Swaps in a minibinder against Fasciola cystatin

The target is cystatin from Fasciola.

Target sequence: MKLITFWICLICVSGCRSTEKRLCGGYDEPKAVQQDDIDKFESIVTENLRRSGSLTRNAYLTFLTVSKQVVAGINYKFLVKSSGGQCFEVLLFEPLPHTELPPSVKSFTPVECPS

Starting binder: GNPSDYKYIAYVKRDSNDPNEYFIWIFEGEELLEKFTLSKSEARQLYKKYKDEIYFIDYGYGLLQ

Predicted structure:
């Protein structure tokens, strides 16, 4: 075992104990979507839903919550609400920054809106 | 430094929804060795200890400087 791998493994174990809900490979708890994420992903998500026929051309999306999963990149699970009142769960993949590849919508599913 | 002088590269990105959480990926060449979610203090500790052995790329926020 390389010394770096050993030390990194010790940090990983400690991190899992201090934030159990995320460090073991699952999605984190949904949180309000910050403006930085909206600025980055809104047009990609909106256009994907429009091309699929799930969003009319005059409709817009409100981003309600996001949860994130660390993979070889970042998976985002967005809860969005259209101006027409329909909600969707949108799965988006952001590749690692060094690849210089664009993020992409993997899927979306109609869901009940939160009350 | 020059990234070609290092055996390992670390990509560091802060969670945009939690300023105390950082995503870190450690590579050897094109091979992903480890992936972590660390607290701010843990990420700074990792950086301080390994900055001479790992080339760190920080995607904003200045944590590792």
């Amino acid at each position: 075992m390389k010394l770096i791998t050993f030390w990194i493994c010790l940090i990983c174990v400690s991190g899992c104990r201090s934030t159990e809900k995320r460090l073991c490979g699952g999605y984190d708890e949904p949180k309000a979507v910050q403006q930085d994420d909206i600025d980055k992903f809104e047009s990609i998500v909106t256009e994907n839903l429009r091309r699929s026929g799930s969003l009319t051309r005059n409709a817009y999306l409100t981003f309600l919550t996001v949860s994130k999963q660390v993979v070889a990149g970042i998976n985002y699970k967005f809860l969005v609400k259209s101006s027409g009142g329909q909600c969707f769960e949108v799965l988006l993949f952001e590749p690692l920054p060094h690849t210089e590849l664009p993020p992409s919508v993997k899927s979306f599913t109609p869901v009940e809106c939160p009350s | 430094g020059n990234p070609s002088d290092y055996k390992y590269i670390a990509y560091v990105k802060r969670d945009s929804n939690d300023p105390n959480e950082y995503f870190i990926w450690i590579f050897e060449g094109e091979e992903l060795l480890e992936k972590f979610t660390l607290s701010k203090s843990e990420a700074r500790q990792l950086y301080k200890k390994y900055k001479d052995e790992i080339y760190f790329i920080d995607y904003g926020y200045g944590l590792l400087q």

All structures and binding outcomes here are computed predictions, with no affinity measurements behind them.

Once Ser16Asp/Glu21Ile/Glu53Asp is introduced into the starting design, predicted binding weakens. Originally, binder Ser16 hydrogen-bonds to target Asp37 and Lys68, Glu21 pairs with target Arg22, and Glu53 rests on target Ile4. The variant cannot be placed reliably. An aspartate beside Asp37 may be repelled, though any of the swaps could be responsible.

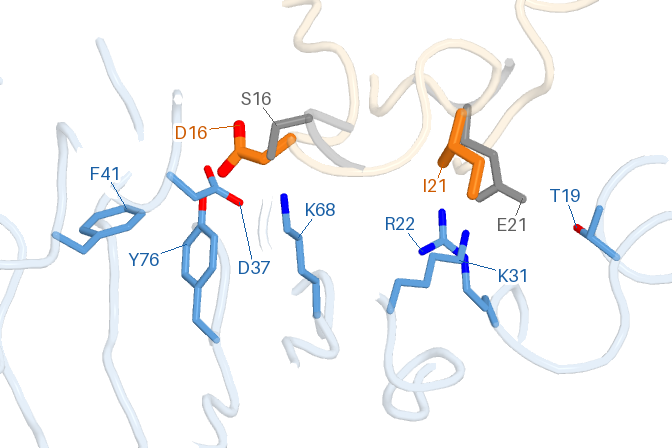
Ser16Asp and Glu21Ile laid onto the earlier pose near target Arg22, Asp37 and Lys68, with old side chains gray, new ones orange and target residues blue. Only one of the repeated predictions is pictured each time, with dashes for its possible hydrogen bonds; the text goes by what most predictions agree on, which may be fewer bonds.

The Glu21Asp/Lys49His variant's predicted binding parallels the starting design's. Aspartate keeps the charge that pairs with target Arg22 but has less reach, and binder Lys49 has no stable contact to lose. The variant's pose is uncertain, and the starting design stays.

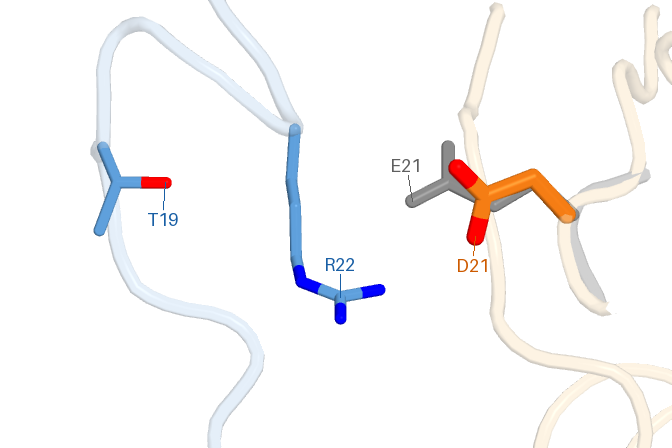
Glu21Asp with target Thr19 and Arg22.

Our calculations indicate that Phe23Ile/Glu42Leu disfavors complex formation. Binder Phe23, on the second strand, lies against target Lys68, Val70 and Ile74, while helix residue Glu42 only grazes target Gly15. No dependable pose emerges, but losing the well-packed ring is the likelier cause.

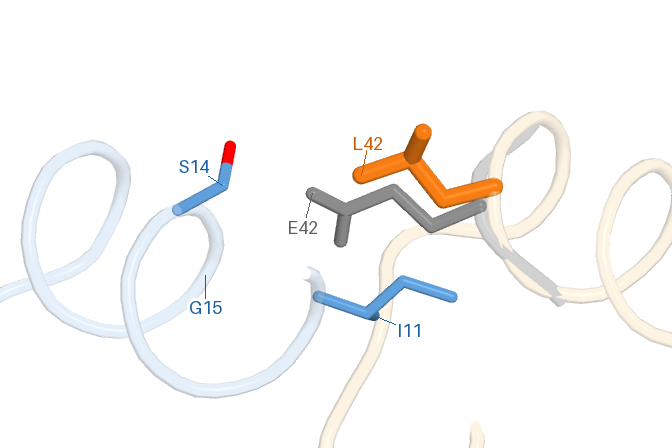
Glu42Leu laid onto the earlier pose near target Ile11, Ser14 and Gly15.

With Lys35Thr, the binder is predicted to bind far more tightly and becomes the best design so far. On the third strand, lysine touches target Val70 and Val71, whereas threonine touches only Val70. The pose shifts, and binder Glu21 loses its salt bridge to target Arg22. These contacts do not explain the gain, though a short, uncharged, strand-favoring residue may sit better against this hydrophobic patch.

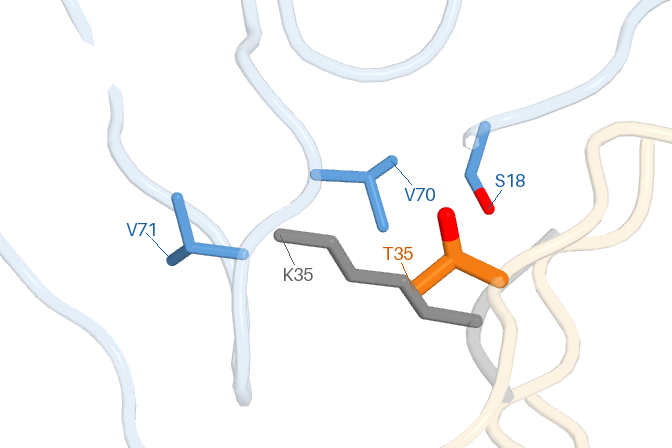
Lys35Thr with target Ser18, Val70 and Val71.

The Phe23Leu variant's modelled binding falls far below the best design so far. The binder's phenylalanine covers target Val70 and Ile74, and with leucine no reliable pose is found. This single swap, like the earlier isoleucine variant, suggests that the site needs a broad, flat ring more than hydrophobicity alone.

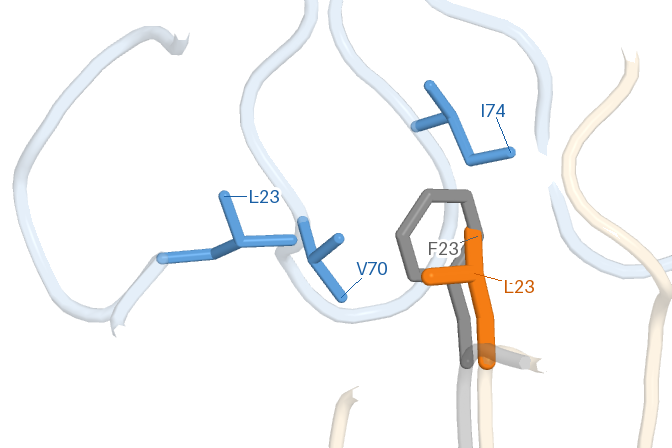
Phe23Leu with target Leu23, Val70 and Ile74.

Calculations indicate that Tyr8Val/Tyr11Asn/Tyr59Ser strongly disfavors the complex. Binder position 8 loses target Ile4, and position 59 gives up a hydrogen bond to the target's His98 backbone and now only brushes Pro97. Asn11 keeps the tyrosine's contacts with target Leu96 and His98, adding Pro97 and hydrogen bonds to His98. The shifted pose also brings new salt bridges but separates binder Leu32 from target Ala72. The polar gains apparently cannot replace the packing of three rings.

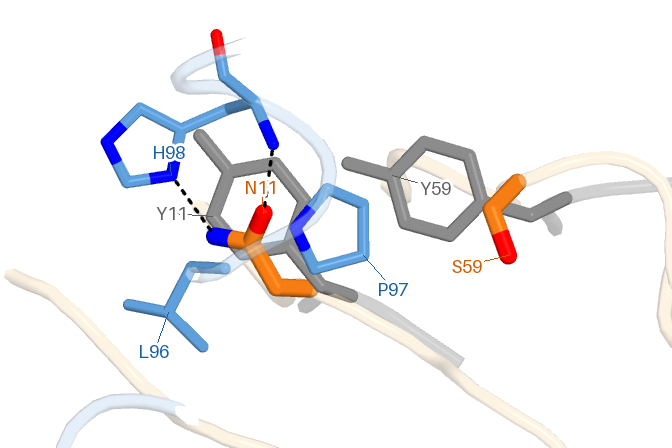
Tyr11Asn and Tyr59Ser with target Leu96, Pro97 and His98.

Once Glu34Gln/Tyr50Phe is introduced, the binder is predicted to be neither tighter nor weaker, and the pair is not kept. The pose moves, and binder position 34 goes from grazing target Cys9 and Ser18 to resting on Thr5. On the binder's helix, Phe50 keeps target Ile4, Trp7 and Ile11 and adds Ile8, but loses the hydrogen bond to Trp7's backbone. That bond seems dispensable, or its loss is offset.

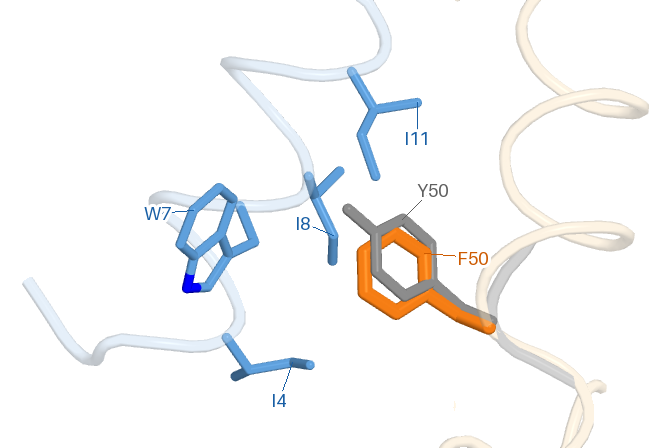
Tyr50Phe with target Ile4, Trp7, Ile8 and Ile11.

The Ser16Arg/Tyr59Val variant is predicted to underperform the best design so far by a wide margin, and its pose is unresolved. It replaces the serine bridging target Asp37 and Lys68 and the tyrosine on target Pro97. Both charges have now fared poorly at binder position 16, hinting that this spot suits a small neutral residue, although neither was tested alone.

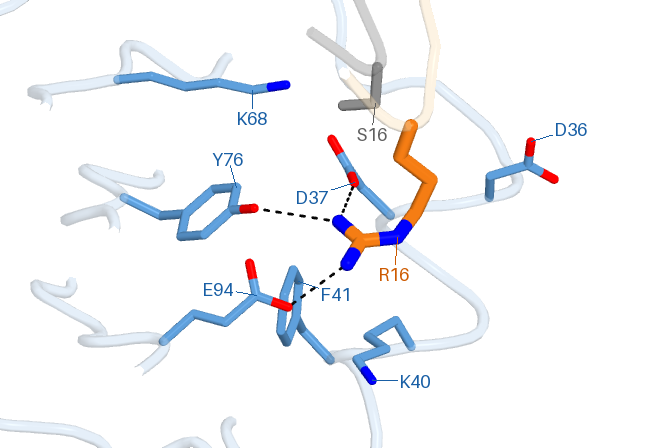
Ser16Arg with target Asp37, Lys40 and Lys68.

In the calculations, Thr37Glu strongly disfavors complex formation. Binder Thr37, on the third strand, has no lasting target contact, and glutamate only skims target Lys21 and Arg22. The contacts leave the loss unexplained, though threonine may help hold the strand's shape.

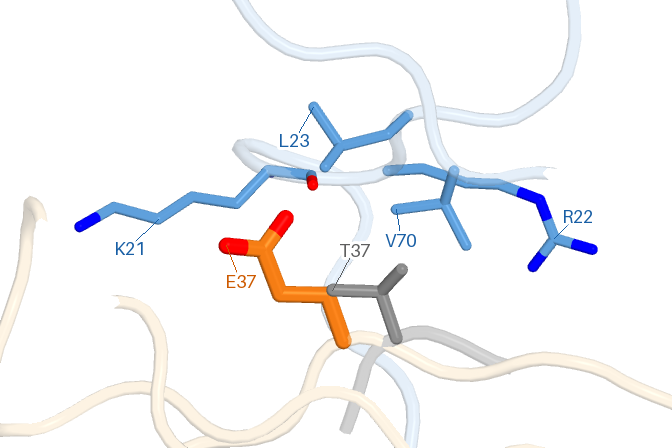
Thr37Glu with target Lys21, Arg22, Leu23 and Val70.

With Lys13Met/Ile26Leu/Glu34Ser, predicted binding is about unchanged, and the swaps are dropped. Binder Lys13 touches target Ile74 near the like-charged Lys40, whereas methionine lies on target Pro97. Binder positions 26 and 34 touch the target only lightly before and after. Elsewhere, binder Leu33 gains target Lys2, and Tyr50 trades target Trp7 for Ile8. The small changes may cancel out.

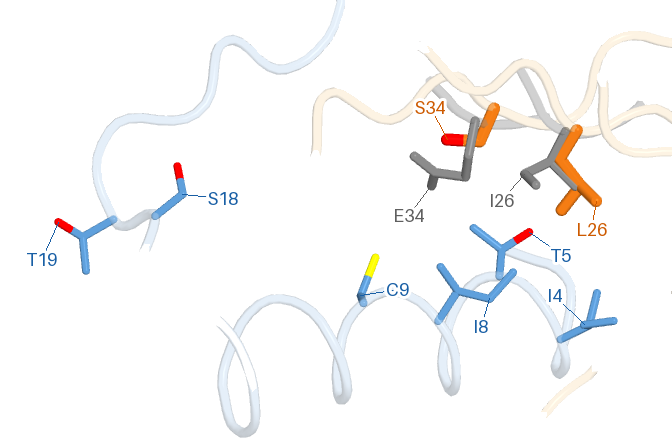
Glu34Ser and Ile26Leu with target Ile4, Thr5, Ile8 and Cys9.

The Leu46Met variant's computed binding matches the best design so far, which stays in place. Either side chain reaches from the binder's helix to target Ile11, and binder Phe36 now touches Ile11 too. The two similarly sized hydrophobic residues seem interchangeable here.

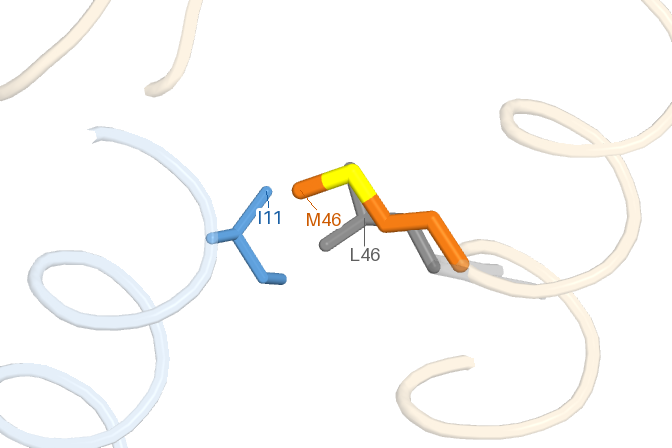
Leu46Met with target Ile11.

Calculations indicate that Tyr11Met/Ile54Phe works strongly against the complex. Beforehand, binder Tyr11 sits on target Leu96 and His98, and Ile54 on target Ile4. The variant has no trustworthy pose. Methionine may cover less than the ring does, or phenylalanine may crowd its site.

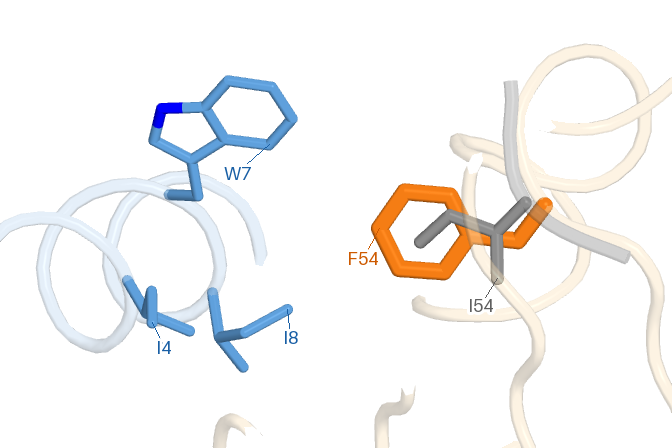
Ile54Phe with target Ile4, Trp7 and Ile8.

Once Leu32Lys/Glu34Leu is introduced, the binder is expected to bind far more weakly. Binder Leu32 packs against target Ala72, while lysine only grazes Val71 and Ala72. Leu34 gains packing with target Thr5 and Ile8. Other variants tolerate changes at position 34, so suspicion falls on placing a charge beside the target's hydrophobic loop.

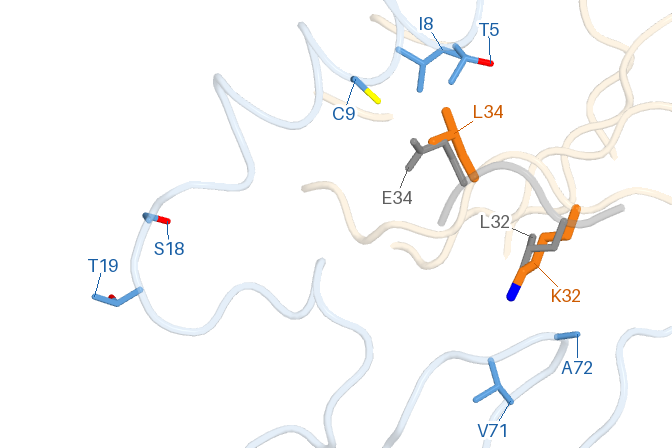
Glu34Leu and Leu32Lys with target Thr5, Ile8, Val71 and Ala72.

The Tyr11Ser/Lys13His/Trp25Met variant's predicted binding lags far behind the best design so far, with no settled pose. Binder Trp25 normally spans target Val70, Gly73, Ile74 and Leu96 and hydrogen-bonds to Val71's backbone. Methionine can supply neither that breadth nor that bond. The swaps also replace Tyr11 on target Leu96 and His98 and Lys13 on target Ile74, so the cost cannot be assigned to one position.

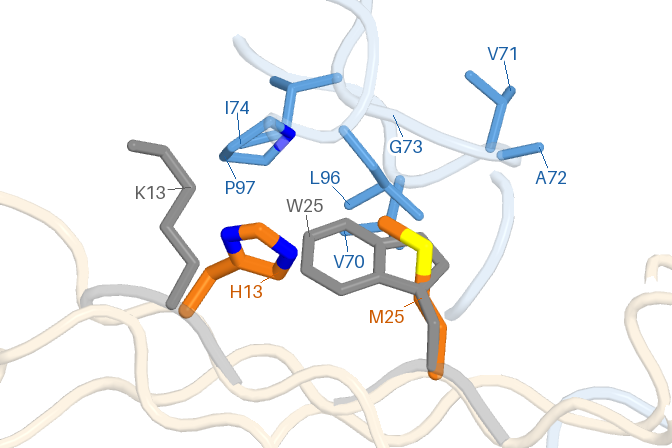
Trp25Met and Lys13His laid onto the earlier pose near target Val70, Val71, Ile74 and Leu96.

Our calculations indicate that Tyr11Met/Asn17His strongly disfavors binding. Binder Asn17 touches target Lys31 and hydrogen-bonds to Lys68 and the Ala32 backbone, an arrangement a bulkier histidine may not reproduce. The variant cannot be placed confidently. Every variant lacking binder Tyr11 has fared much worse, though always alongside other swaps.

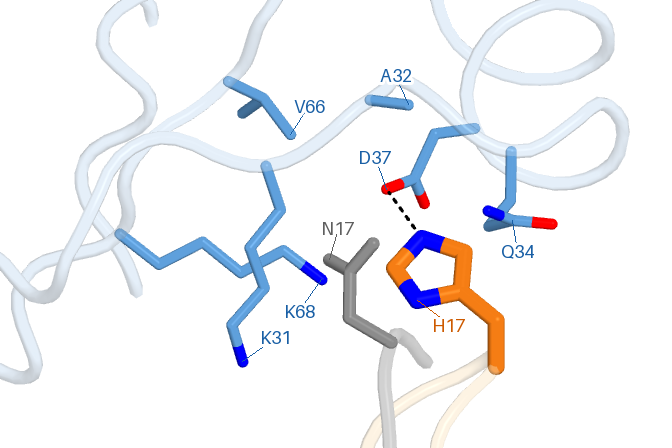
Asn17His with target Lys31, Ala32, Gln34 and Lys68.

With Glu21Arg/Tyr59Ile, predicted binding tightens, and both swaps join Lys35Thr in the best design so far. Binder Glu21 has lacked a steady partner since that earlier swap, while arginine forms a salt bridge with target Asp28, despite nearby Lys31. Ile59 keeps target Pro97 but loses the hydrogen bond to His98's backbone. As the pose shifts, binder Phe27 gains target His98 and Tyr50 gains target Ile8. The salt bridge plausibly helps, but this step does not isolate it.

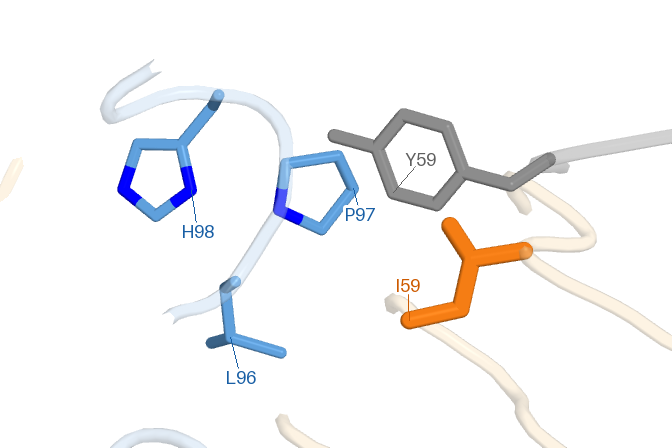
Tyr59Ile with target Leu96, Pro97 and His98.

The Phe27Leu/Phe36Met/Tyr50Lys variant is predicted to outperform the best design so far and replaces it. Binder Leu27 keeps target His98 but loses Leu96. Position 36 releases target Cys12, and position 50 gives up its packing and hydrogen bonds around target Trp7, Ile8 and Ile11. In the shifted pose, binder Tyr11 hydrogen-bonds to the target's His98 backbone and Glu30 rests on His98. Settling around His98 may matter more than holding the target's N-terminal stretch.

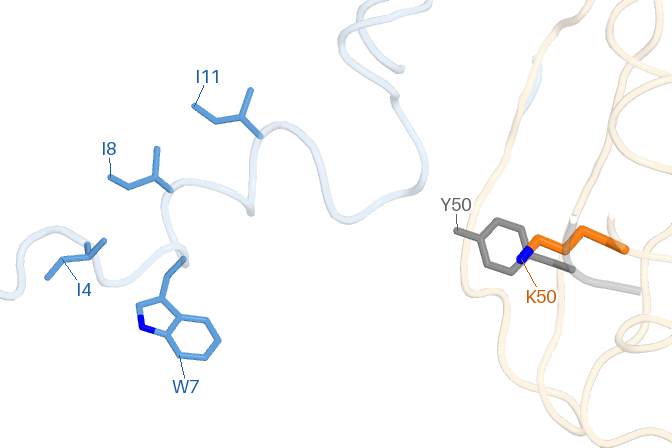
Tyr50Lys with target Ile4, Trp7, Ile8 and Ile11.

The overall best design carries Glu21Arg/Phe27Leu/Lys35Thr/Phe36Met/Tyr50Lys/Tyr59Ile. It has a confidently modelled interface and is predicted to bind far better than the start.

Final binder: GNPSDYKYIAYVKRDSNDPNRYFIWILEGEELLETMTLSKSEARQLYKKKKDEIYFIDIGYGLLQ

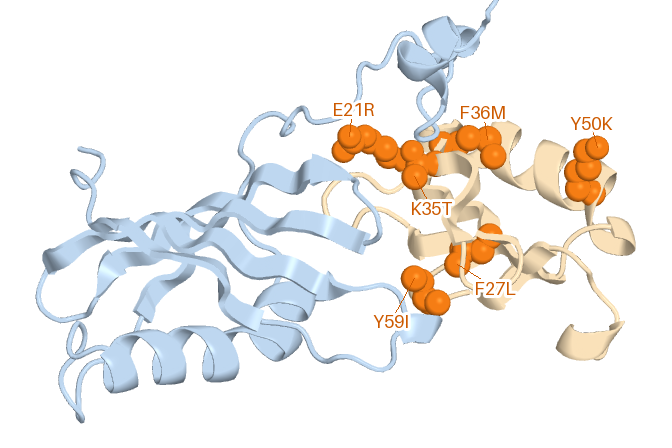
The final complex, with the target pale blue, the binder pale orange and side chains that differ from the start as orange spheres.

The predictions favor a binder that covers the target's Val70 to Ile74 stretch with aromatic Phe23 and Trp25, flanked by hydrophobic Leu32 and short, neutral Thr35. At target Leu96 to His98, they favor the Tyr11 ring, with aliphatic residues sufficing at binder positions 27 and 59. On the polar side, they favor small, neutral Ser16 and Asn17 around target Lys68, and a positive residue at binder position 21 facing target Asp28. The single swaps give the firmest guidance: use threonine over lysine at 35, keep the ring at 23 and avoid glutamate at 37. Combined swaps also argue against charges at 16 and 32 and against replacing Tyr11 or Trp25. Packing against the target's N-terminal residues appears optional.